# Designing a minibinder for a YbjN domain-containing protein from Chloroflexota

Target sequence: MSELFDTLKSFFFNDEWFYIEVDDRPLLRLNHWGENGRFSCQAEINENQKIFYFYSYFPVNVPPEKRSQIAELITRINYGMRVGNFELDYEDGEVRFKTSIDVENVDLSQALVSNHVYANVWTMDRYLSALFAVIYGNISPQEAADQIEE

Starting minibinder: MTAEEIAEKYAELVLKDMKEAGVPIPAYTDEQILEDLADVALKDVKELMEHGKGFHPSFLLTR

Folding the sequences together gives this model.
């Protein structure tokens, strides 16, 4: 495992996150408790590409009949996003928020890790209710997106 | 705890979060939503039990 992965583990340990290390990959599984709900997360280093990826996972797969509405919702939200983007896997309905940083020839600082991790989890936390409302509520994607705009 | 028990309890916690956040669910029962949540949680817990090291996946049930 690389110095980059050790930096990630050090950050999460120092920031008092509990994580599970996955045996066969430089990959950590975590959970975040935000103001609007809880969800699982993943932190990983792609050693070949020198990219740090962080993912927050929406806790339900979108049913097939709701996938077009969720696609519209995340398209509306992503357009204005400063860092990261939502992704929908049309094959199984998984929704995640992805942030990534190219760390090639750059010292990965605790501050850079912190900024990307918290931007990620704050964004998923902010939009949890809108995603649930489109899937389980009678809220259109446009209406859900407008309710979160501040 | 079994993977199924962890997943079911985690799903209950997520549903509780959703209701506390005020999400309207006029067309769905709690049981329908819990099934969807538990399906995702179960797959994740099973993967962590098989391939994870460190904390046991039951930590998902703690604050």

All structures and binding effects described here are computed; none has been measured.

## Trial 1

What does Ile33→His, in the binder's second helix, do to the starting design, our first reference?

Prediction: The change is computed to be strongly unfavorable. Ile33 rests against the target's Tyr136, and with histidine there the binder cannot be placed reliably. A polar ring is probably a poor substitute for a branched hydrocarbon beside that tyrosine. The reference stands.

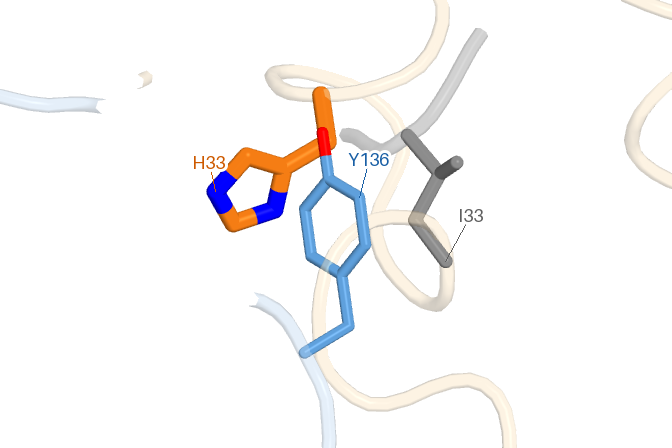
Ile33→His near the target's Tyr136, with the variant laid onto the earlier pose; in close-ups, old side chains are gray, new ones orange and target residues blue. The close-ups each come from a single predicted structure, whose polar contacts are dashed; some don't hold up in repeat predictions, and the text doesn't count them.

## Trial 2

How does the binder respond to Leu13→Met + Lys53→Arg?

Prediction: The pair is predicted to be neutral. In the first helix, Met13 lies against the target's Arg38 just as leucine did. In a loop, Arg53 retains the backbone hydrogen bond to the target's Glu21 and trades packing against Glu21 and Asp23 for a salt bridge to Glu21. Both substitutions preserve the general chemistry, and neither is adopted.

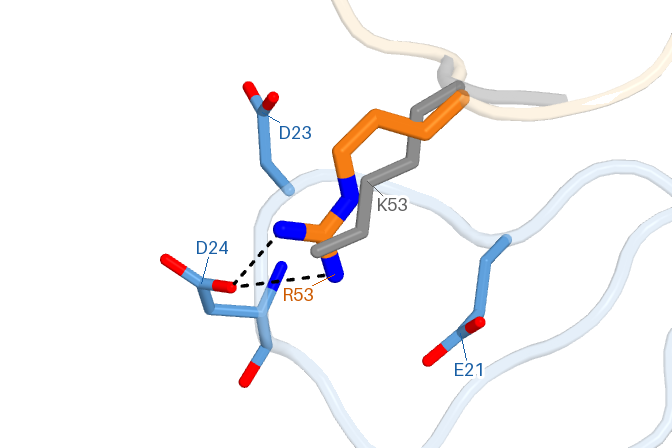
Lys53→Arg with the target's Glu21, Asp23 and Asp24.

## Trial 3

What follows from Leu37→Arg in the second helix?

Prediction: This is predicted to diminish binding sharply. Leu37 covers the target's Pro59. Arginine instead meets the target's Val60 and hydrogen-bonds to Tyr136 and the Asn61 backbone, while the binder's Val40 also loses Pro59. The new bonds apparently cannot repay the cost of putting a charge on a nonpolar patch, so Leu37 stays.

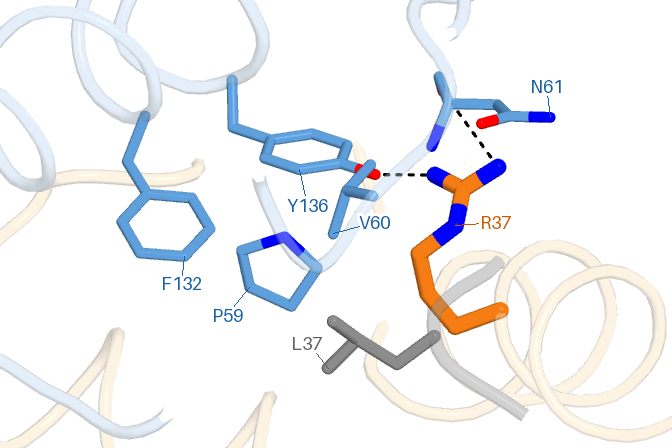
Leu37→Arg with the target's Pro59, Val60, Asn61, Phe132 and Tyr136.

## Trial 4

What is the effect of Leu48→Val, late in the second helix?

Prediction: The change is predicted to boost binding. Valine touches the same target residues as leucine, Ile20 and Arg29. Nearby, the binder's Asp44 gains a hydrogen bond to the target's Ser40, and its Glu47 and Lys53 form salt bridges to Arg29 and Glu21, although some packing against the target's Phe18 and Ile20 is lost. The shorter side chain may let this end of the helix settle differently. This design becomes the reference.

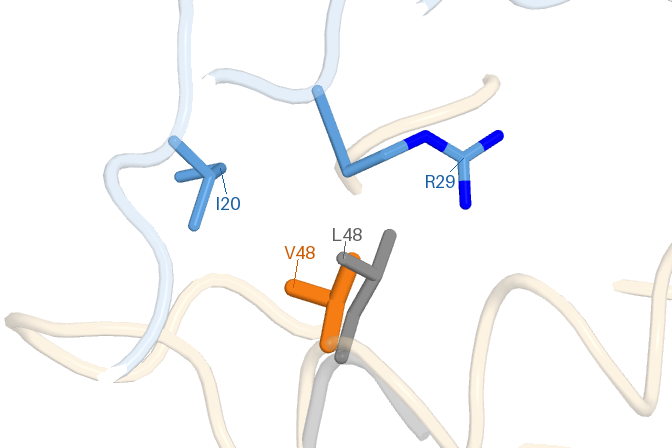
Leu48→Val with the target's Ile20 and Arg29.

## Trial 5

How does Tyr10→Arg + Leu60→Phe, in the first and third helices, compare with the reference?

Prediction: Together they are computed to be favorable. Arg10 lies along the target's Arg38, as tyrosine did, and adds a hydrogen bond to the target's Asn31, which its long, hydrogen-donating side chain can reach. Phe60 loses leucine's backbone hydrogen bond to Asn31 and only grazes that residue. Elsewhere, the binder's Leu37, Phe55 and Phe59 gain contact with the target's Val60, Ile20 and Phe18, respectively. Neither change can be credited alone, and both enter the reference.

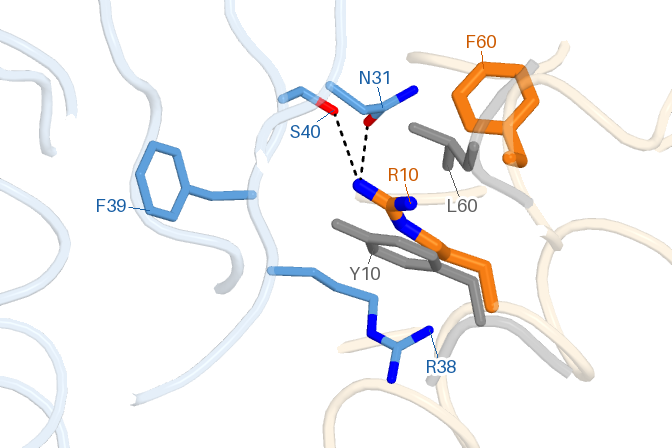
Tyr10→Arg + Leu60→Phe with the target's Asn31, Arg38, Phe39 and Ser40.

## Trial 6

What comes of Ile25→Thr + Ala27→Gly, in the loop after the first helix?

Prediction: This combination is predicted to be beneficial. Thr25 keeps isoleucine's contact with the target's Tyr136, while Gly27 gives up alanine's faint one. Far from the loop, the binder's Glu47 regains a salt bridge to the target's Arg29 that lapsed in trial 5. The local contacts do not explain the gain, though glycine might ease the loop's turn. Both changes join the reference.

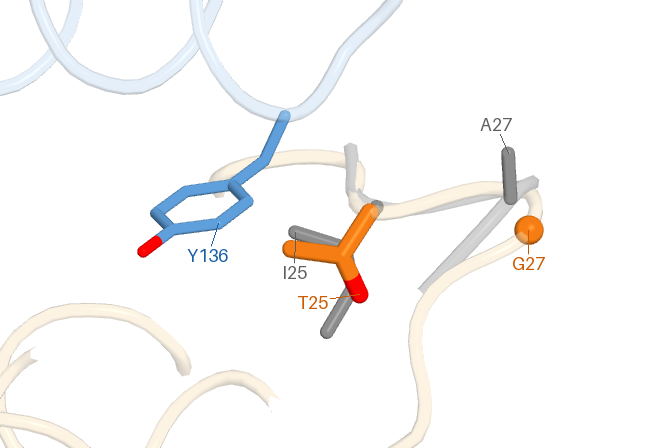
Ile25→Thr + Ala27→Gly with the target's Tyr136.

## Trial 7

What happens with Pro24→Leu + Asp36→Trp?

Prediction: The pair is predicted to be deleterious. Pro24, in the same loop, nestles against the target's Gly137 with a hydrogen bond between backbones, whereas leucine only brushes it. In the second helix, Asp36 touches the target's Val60 and hydrogen-bonds to Tyr136; tryptophan merely leans on the tyrosine. Losing proline's rigidity or aspartate's hydrogen bond could be responsible. The reference is unchanged.

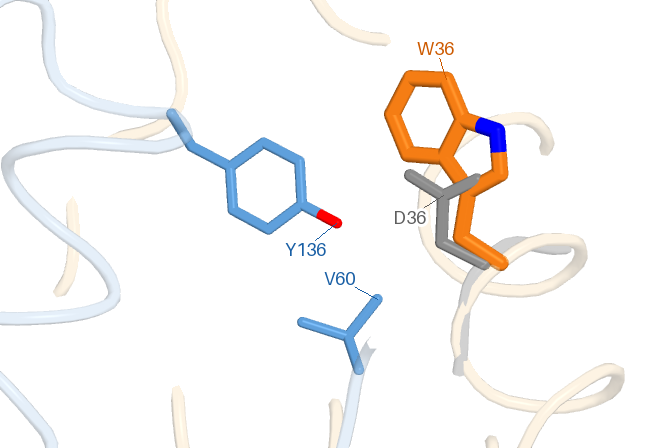
Asp36→Trp with the target's Val60 and Tyr136.

## Trial 8

How does the design fare with Val23→Met + Asp36→Leu?

Prediction: The result is computed to be highly unfavorable. No dependable bound arrangement emerges. In the reference, the loop residue Val23 sits against the target's Ser129 and Phe132, where methionine would need more room. Leucine also cannot supply Asp36's hydrogen bond to the target's Tyr136. Either could matter, and both are discarded.

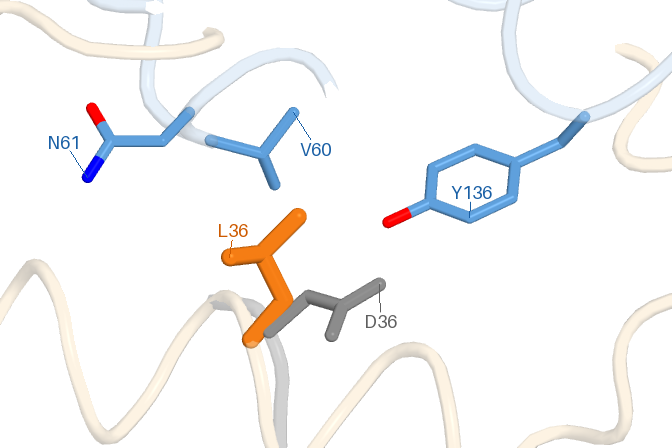
Asp36→Leu laid onto the earlier pose, with the target's Val60, Asn61 and Tyr136.

## Trial 9

What does Val23→Gln + Arg63→Val do?

Prediction: No clear change in binding is predicted. Gln23 still touches the target's Phe132 but leaves Ser129. At the binder's tail, Val63 largely gives up arginine's contact with the target's Trp33, and the binder's Thr62 takes it over. Position 23 thus seems able to hold a longer side chain, which casts more suspicion on Asp36→Leu in trial 8. The reference is retained.

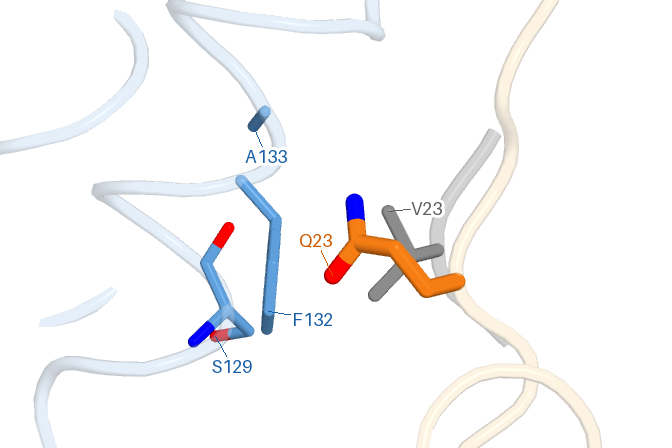
Val23→Gln with the target's Ser129, Phe132 and Ala133.

## Trial 10

What is the outcome of Thr25→Tyr + Asp36→Met?

Prediction: These changes are predicted to diminish binding greatly. Both original residues contact the target's Tyr136, and without them the modelled placement becomes uncertain. A large ring at position 25 may crowd that tyrosine, while methionine lacks the carboxylate that accepts its hydrogen bond. Neither change is kept.

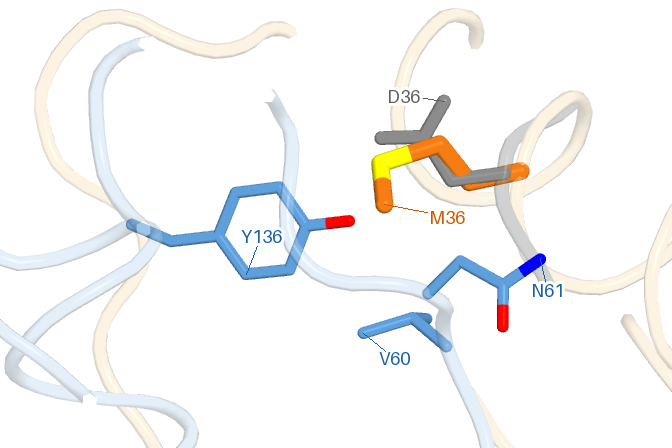
Asp36→Met laid onto the earlier pose, with the target's Val60, Asn61 and Tyr136.

## Trial 11

How does Gly52→Thr + Arg63→Leu affect the design?

Prediction: The computed effect is unfavorable. Gly52, just after the second helix, skims the target's Ile20 and Glu21. Threonine presses against Ile20 and Val22, and the binder's Val48 loses its own contact with Ile20. Leu63 preserves arginine's contact with the target's Trp33. Threonine may strain the turn or displace Val48, though it is not tested alone. The reference holds.

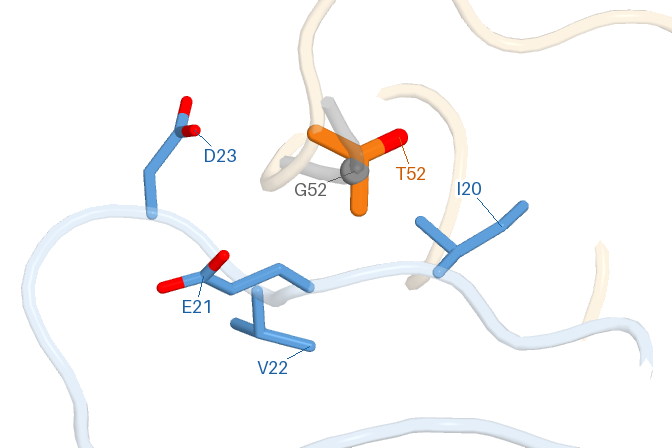
Gly52→Thr with the target's Ile20, Glu21, Val22 and Asp23.

## Trial 12

What results from Asp17→Asn in the first helix?

Prediction: It is predicted to be severely deleterious. Asp17 forms a salt bridge with the target's Arg38 and hydrogen-bonds to its backbone. Asparagine keeps the hydrogen bond but loses the salt bridge, and the binder's Arg10 now sits close to the like-charged Arg38. Since the two side chains are so similar in shape, the negative charge is probably what matters. Asp17 remains.

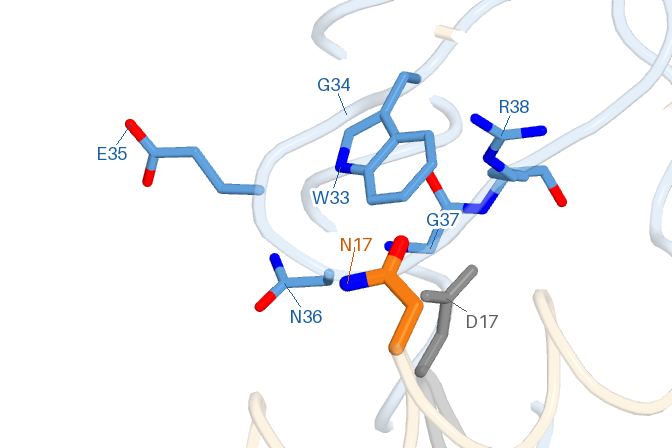
Asp17→Asn with the target's Trp33, Asn36, Gly37 and Arg38.

## Trial 13

What about Ser58→Asn in the third helix?

Prediction: A neutral effect is predicted. Serine and asparagine each make only glancing contact with the target's Phe18, so exchanging one small polar residue for another probably matters little at this edge. The reference keeps serine.

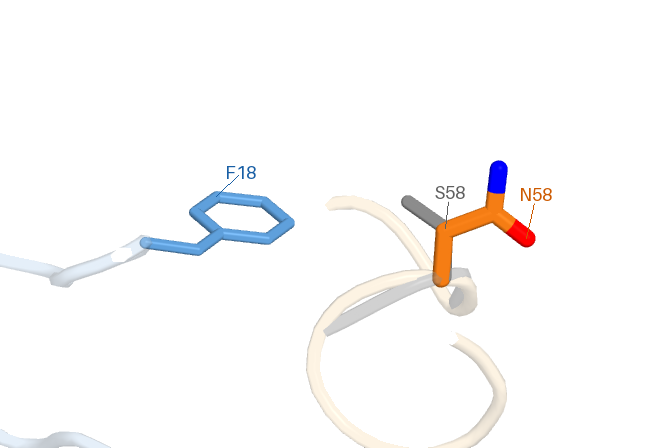
Ser58→Asn with the target's Phe18.

## Trial 14

How does His51→Asn + Lys53→Arg compare?

Prediction: Computed binding stays about the same. Position 51, ending the second helix, still hydrogen-bonds to the target's Asp23, and position 53 to Glu21. Both bonds run between backbones, which likely explains the tolerance for new side chains. Arginine also maintains lysine's salt bridge to Glu21. The pair is not carried forward.

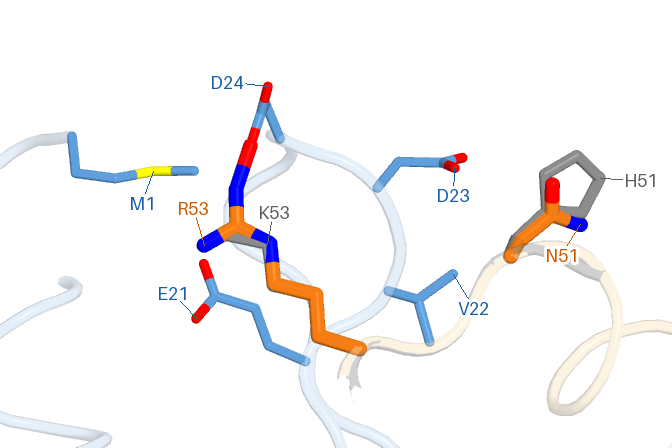
His51→Asn + Lys53→Arg with the target's Glu21, Val22 and Asp23.

## Trial 15

What does the binder do with Arg10→Gln + His51→Tyr?

Prediction: The pair is predicted to diminish binding. In the reference, Arg10 hydrogen-bonds to the target's Asn31 and Ser40 and lies along Arg38. The shorter glutamine retains only a light touch on Asn31. Tyr51 keeps the backbone bond to the target's Asp23, making position 10 the likelier, though unproven, cause. Both changes are dropped.

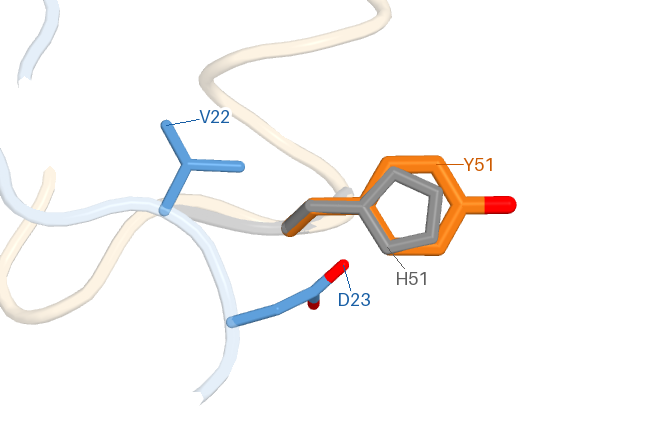
His51→Tyr with the target's Val22 and Asp23.

## Trial 16

What is the consequence of Asp44→Ala in the second helix?

Prediction: The change is predicted to be neutral. Alanine gives up both a salt bridge to the target's Arg29 and a hydrogen bond to Ser40. The binder's Glu47 also pairs with Arg29 and may cover the loss, or alanine's preference for helices may offset it. Unlike Asp17, this aspartate appears dispensable, although the reference retains it.

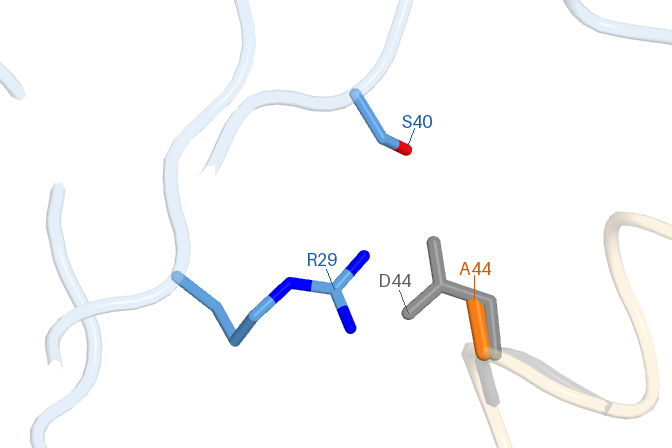
Asp44→Ala with the target's Arg29 and Ser40.

## Trial 17

What follows from Phe55→Leu + Leu61→Asn, before and within the third helix?

Prediction: A large deleterious effect is predicted. Leu55 still meets the target's Ile20, and Asn61 loses only leucine's marginal contact with the target's Trp33. Elsewhere, the binder's Arg10 loses contact with the target's Arg38, and both Arg10 and Asp44 lose their bonds to the target's Ser40. The direct contacts explain little; the original hydrophobic residues may support the binder's own fold. The reference stays.

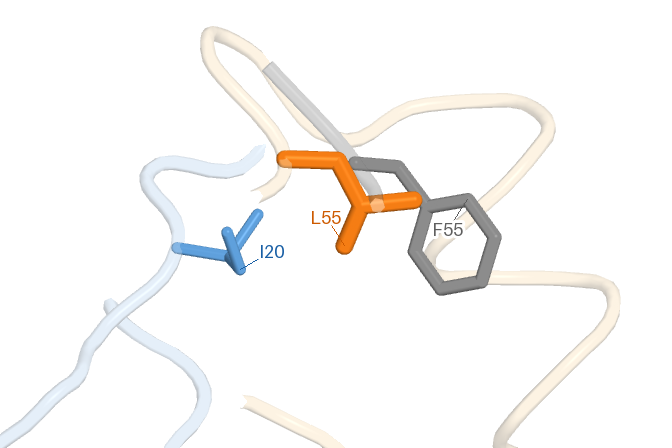
Phe55→Leu with the target's Ile20.

## Trial 18

How does Asp17→Ile + Thr62→Ser turn out?

Prediction: This pair is computed to be unfavorable. Ile17 touches the target's Trp33, Asn36 and Gly37 but loses aspartate's bonds to Arg38, and the binder's Leu13 and Val14 lose that arginine too. In the tail, Ser62 adds backbone hydrogen bonds to the target's Trp33 and Arg38. These or isoleucine's packing may soften the loss relative to trial 12, but both results suggest a need for negative charge at position 17. Neither change is adopted.

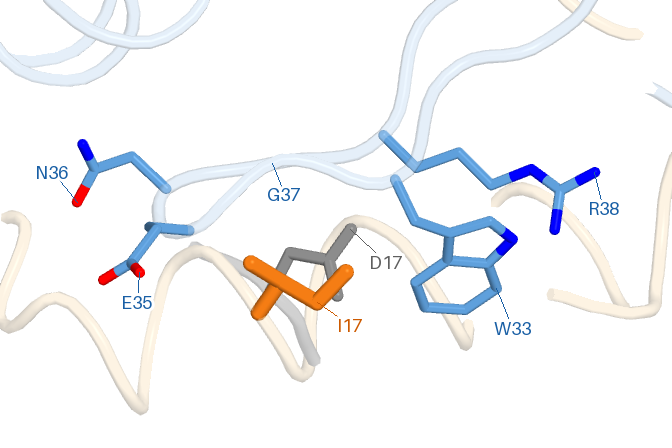
Asp17→Ile with the target's Trp33, Asn36, Gly37 and Arg38.

## Trial 19

What is the effect of Met18→Glu + Asp36→Leu?

Prediction: The combination is predicted to be strongly deleterious. The complex has no trustworthy modelled arrangement. Met18, in the first helix, normally lies against the target's Phe132 and Tyr136, an aromatic surface ill suited to a charged glutamate. Leu36 again removes the hydrogen bond to Tyr136. Their effects cannot be separated, and the reference is unchanged.

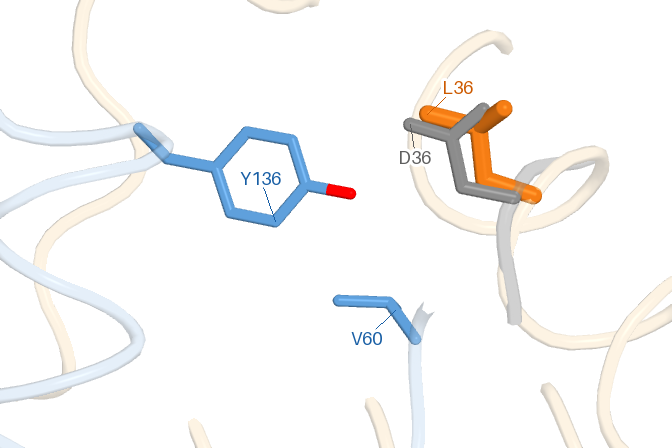
Asp36→Leu laid onto the earlier pose, with the target's Val60 and Tyr136.

## What the predictions favor

The best design overall comes from trial 6 and carries Tyr10→Arg + Ile25→Thr + Ala27→Gly + Leu48→Val + Leu60→Phe. It is predicted to bind far better than the starting design, with a confidently modelled interface.

Final minibinder: MTAEEIAEKRAELVLKDMKEAGVPTPGYTDEQILEDLADVALKDVKEVMEHGKGFHPSFFLTR

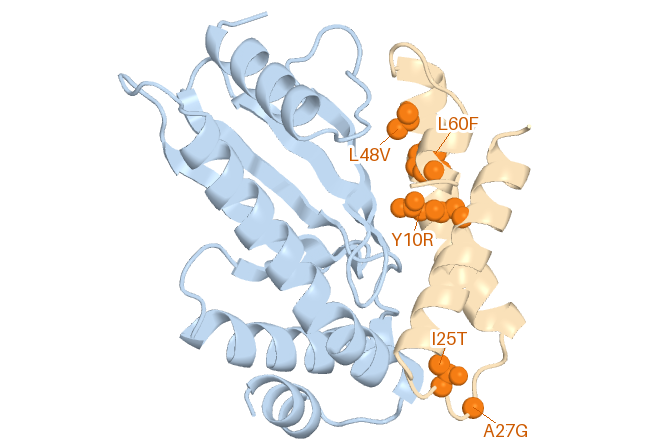
The whole final complex, with the target pale blue, the binder pale orange and side chains that differ from the start as orange spheres.

The predictions favor nonpolar cover for the target's Pro59, Val60, Phe132 and Tyr136, supplied by the binder's Met18, Ile33, Leu37 and Val40. Histidine at 33 and arginine at 37 are each very costly alone. Asp36 provides a hydrogen bond to Tyr136, and every variant replacing it fares worse, though always alongside another change. The neighboring binder loop does well with Pro24, Thr25 and Gly27.

At the target's Arg38, the predictions favor a negative charge from the binder's Asp17. Beside it, a long hydrogen-bond donor such as Arg10 appears well suited to the target's Asn31 and Ser40.

Near the target's Ile20 and Arg29, valine is favored over leucine at binder position 48. Gly52, Phe55 and Leu61 are best retained, on the evidence of paired changes. Binder positions 13, 23, 44, 51, 53, 58 and 63 each tolerate at least one substitution and offer the most freedom.

Above all, the predictions argue against neutralizing Asp17, putting charged or polar side chains in place of the hydrophobic ones that line the central patch, or giving up Asp36 for a nonpolar residue.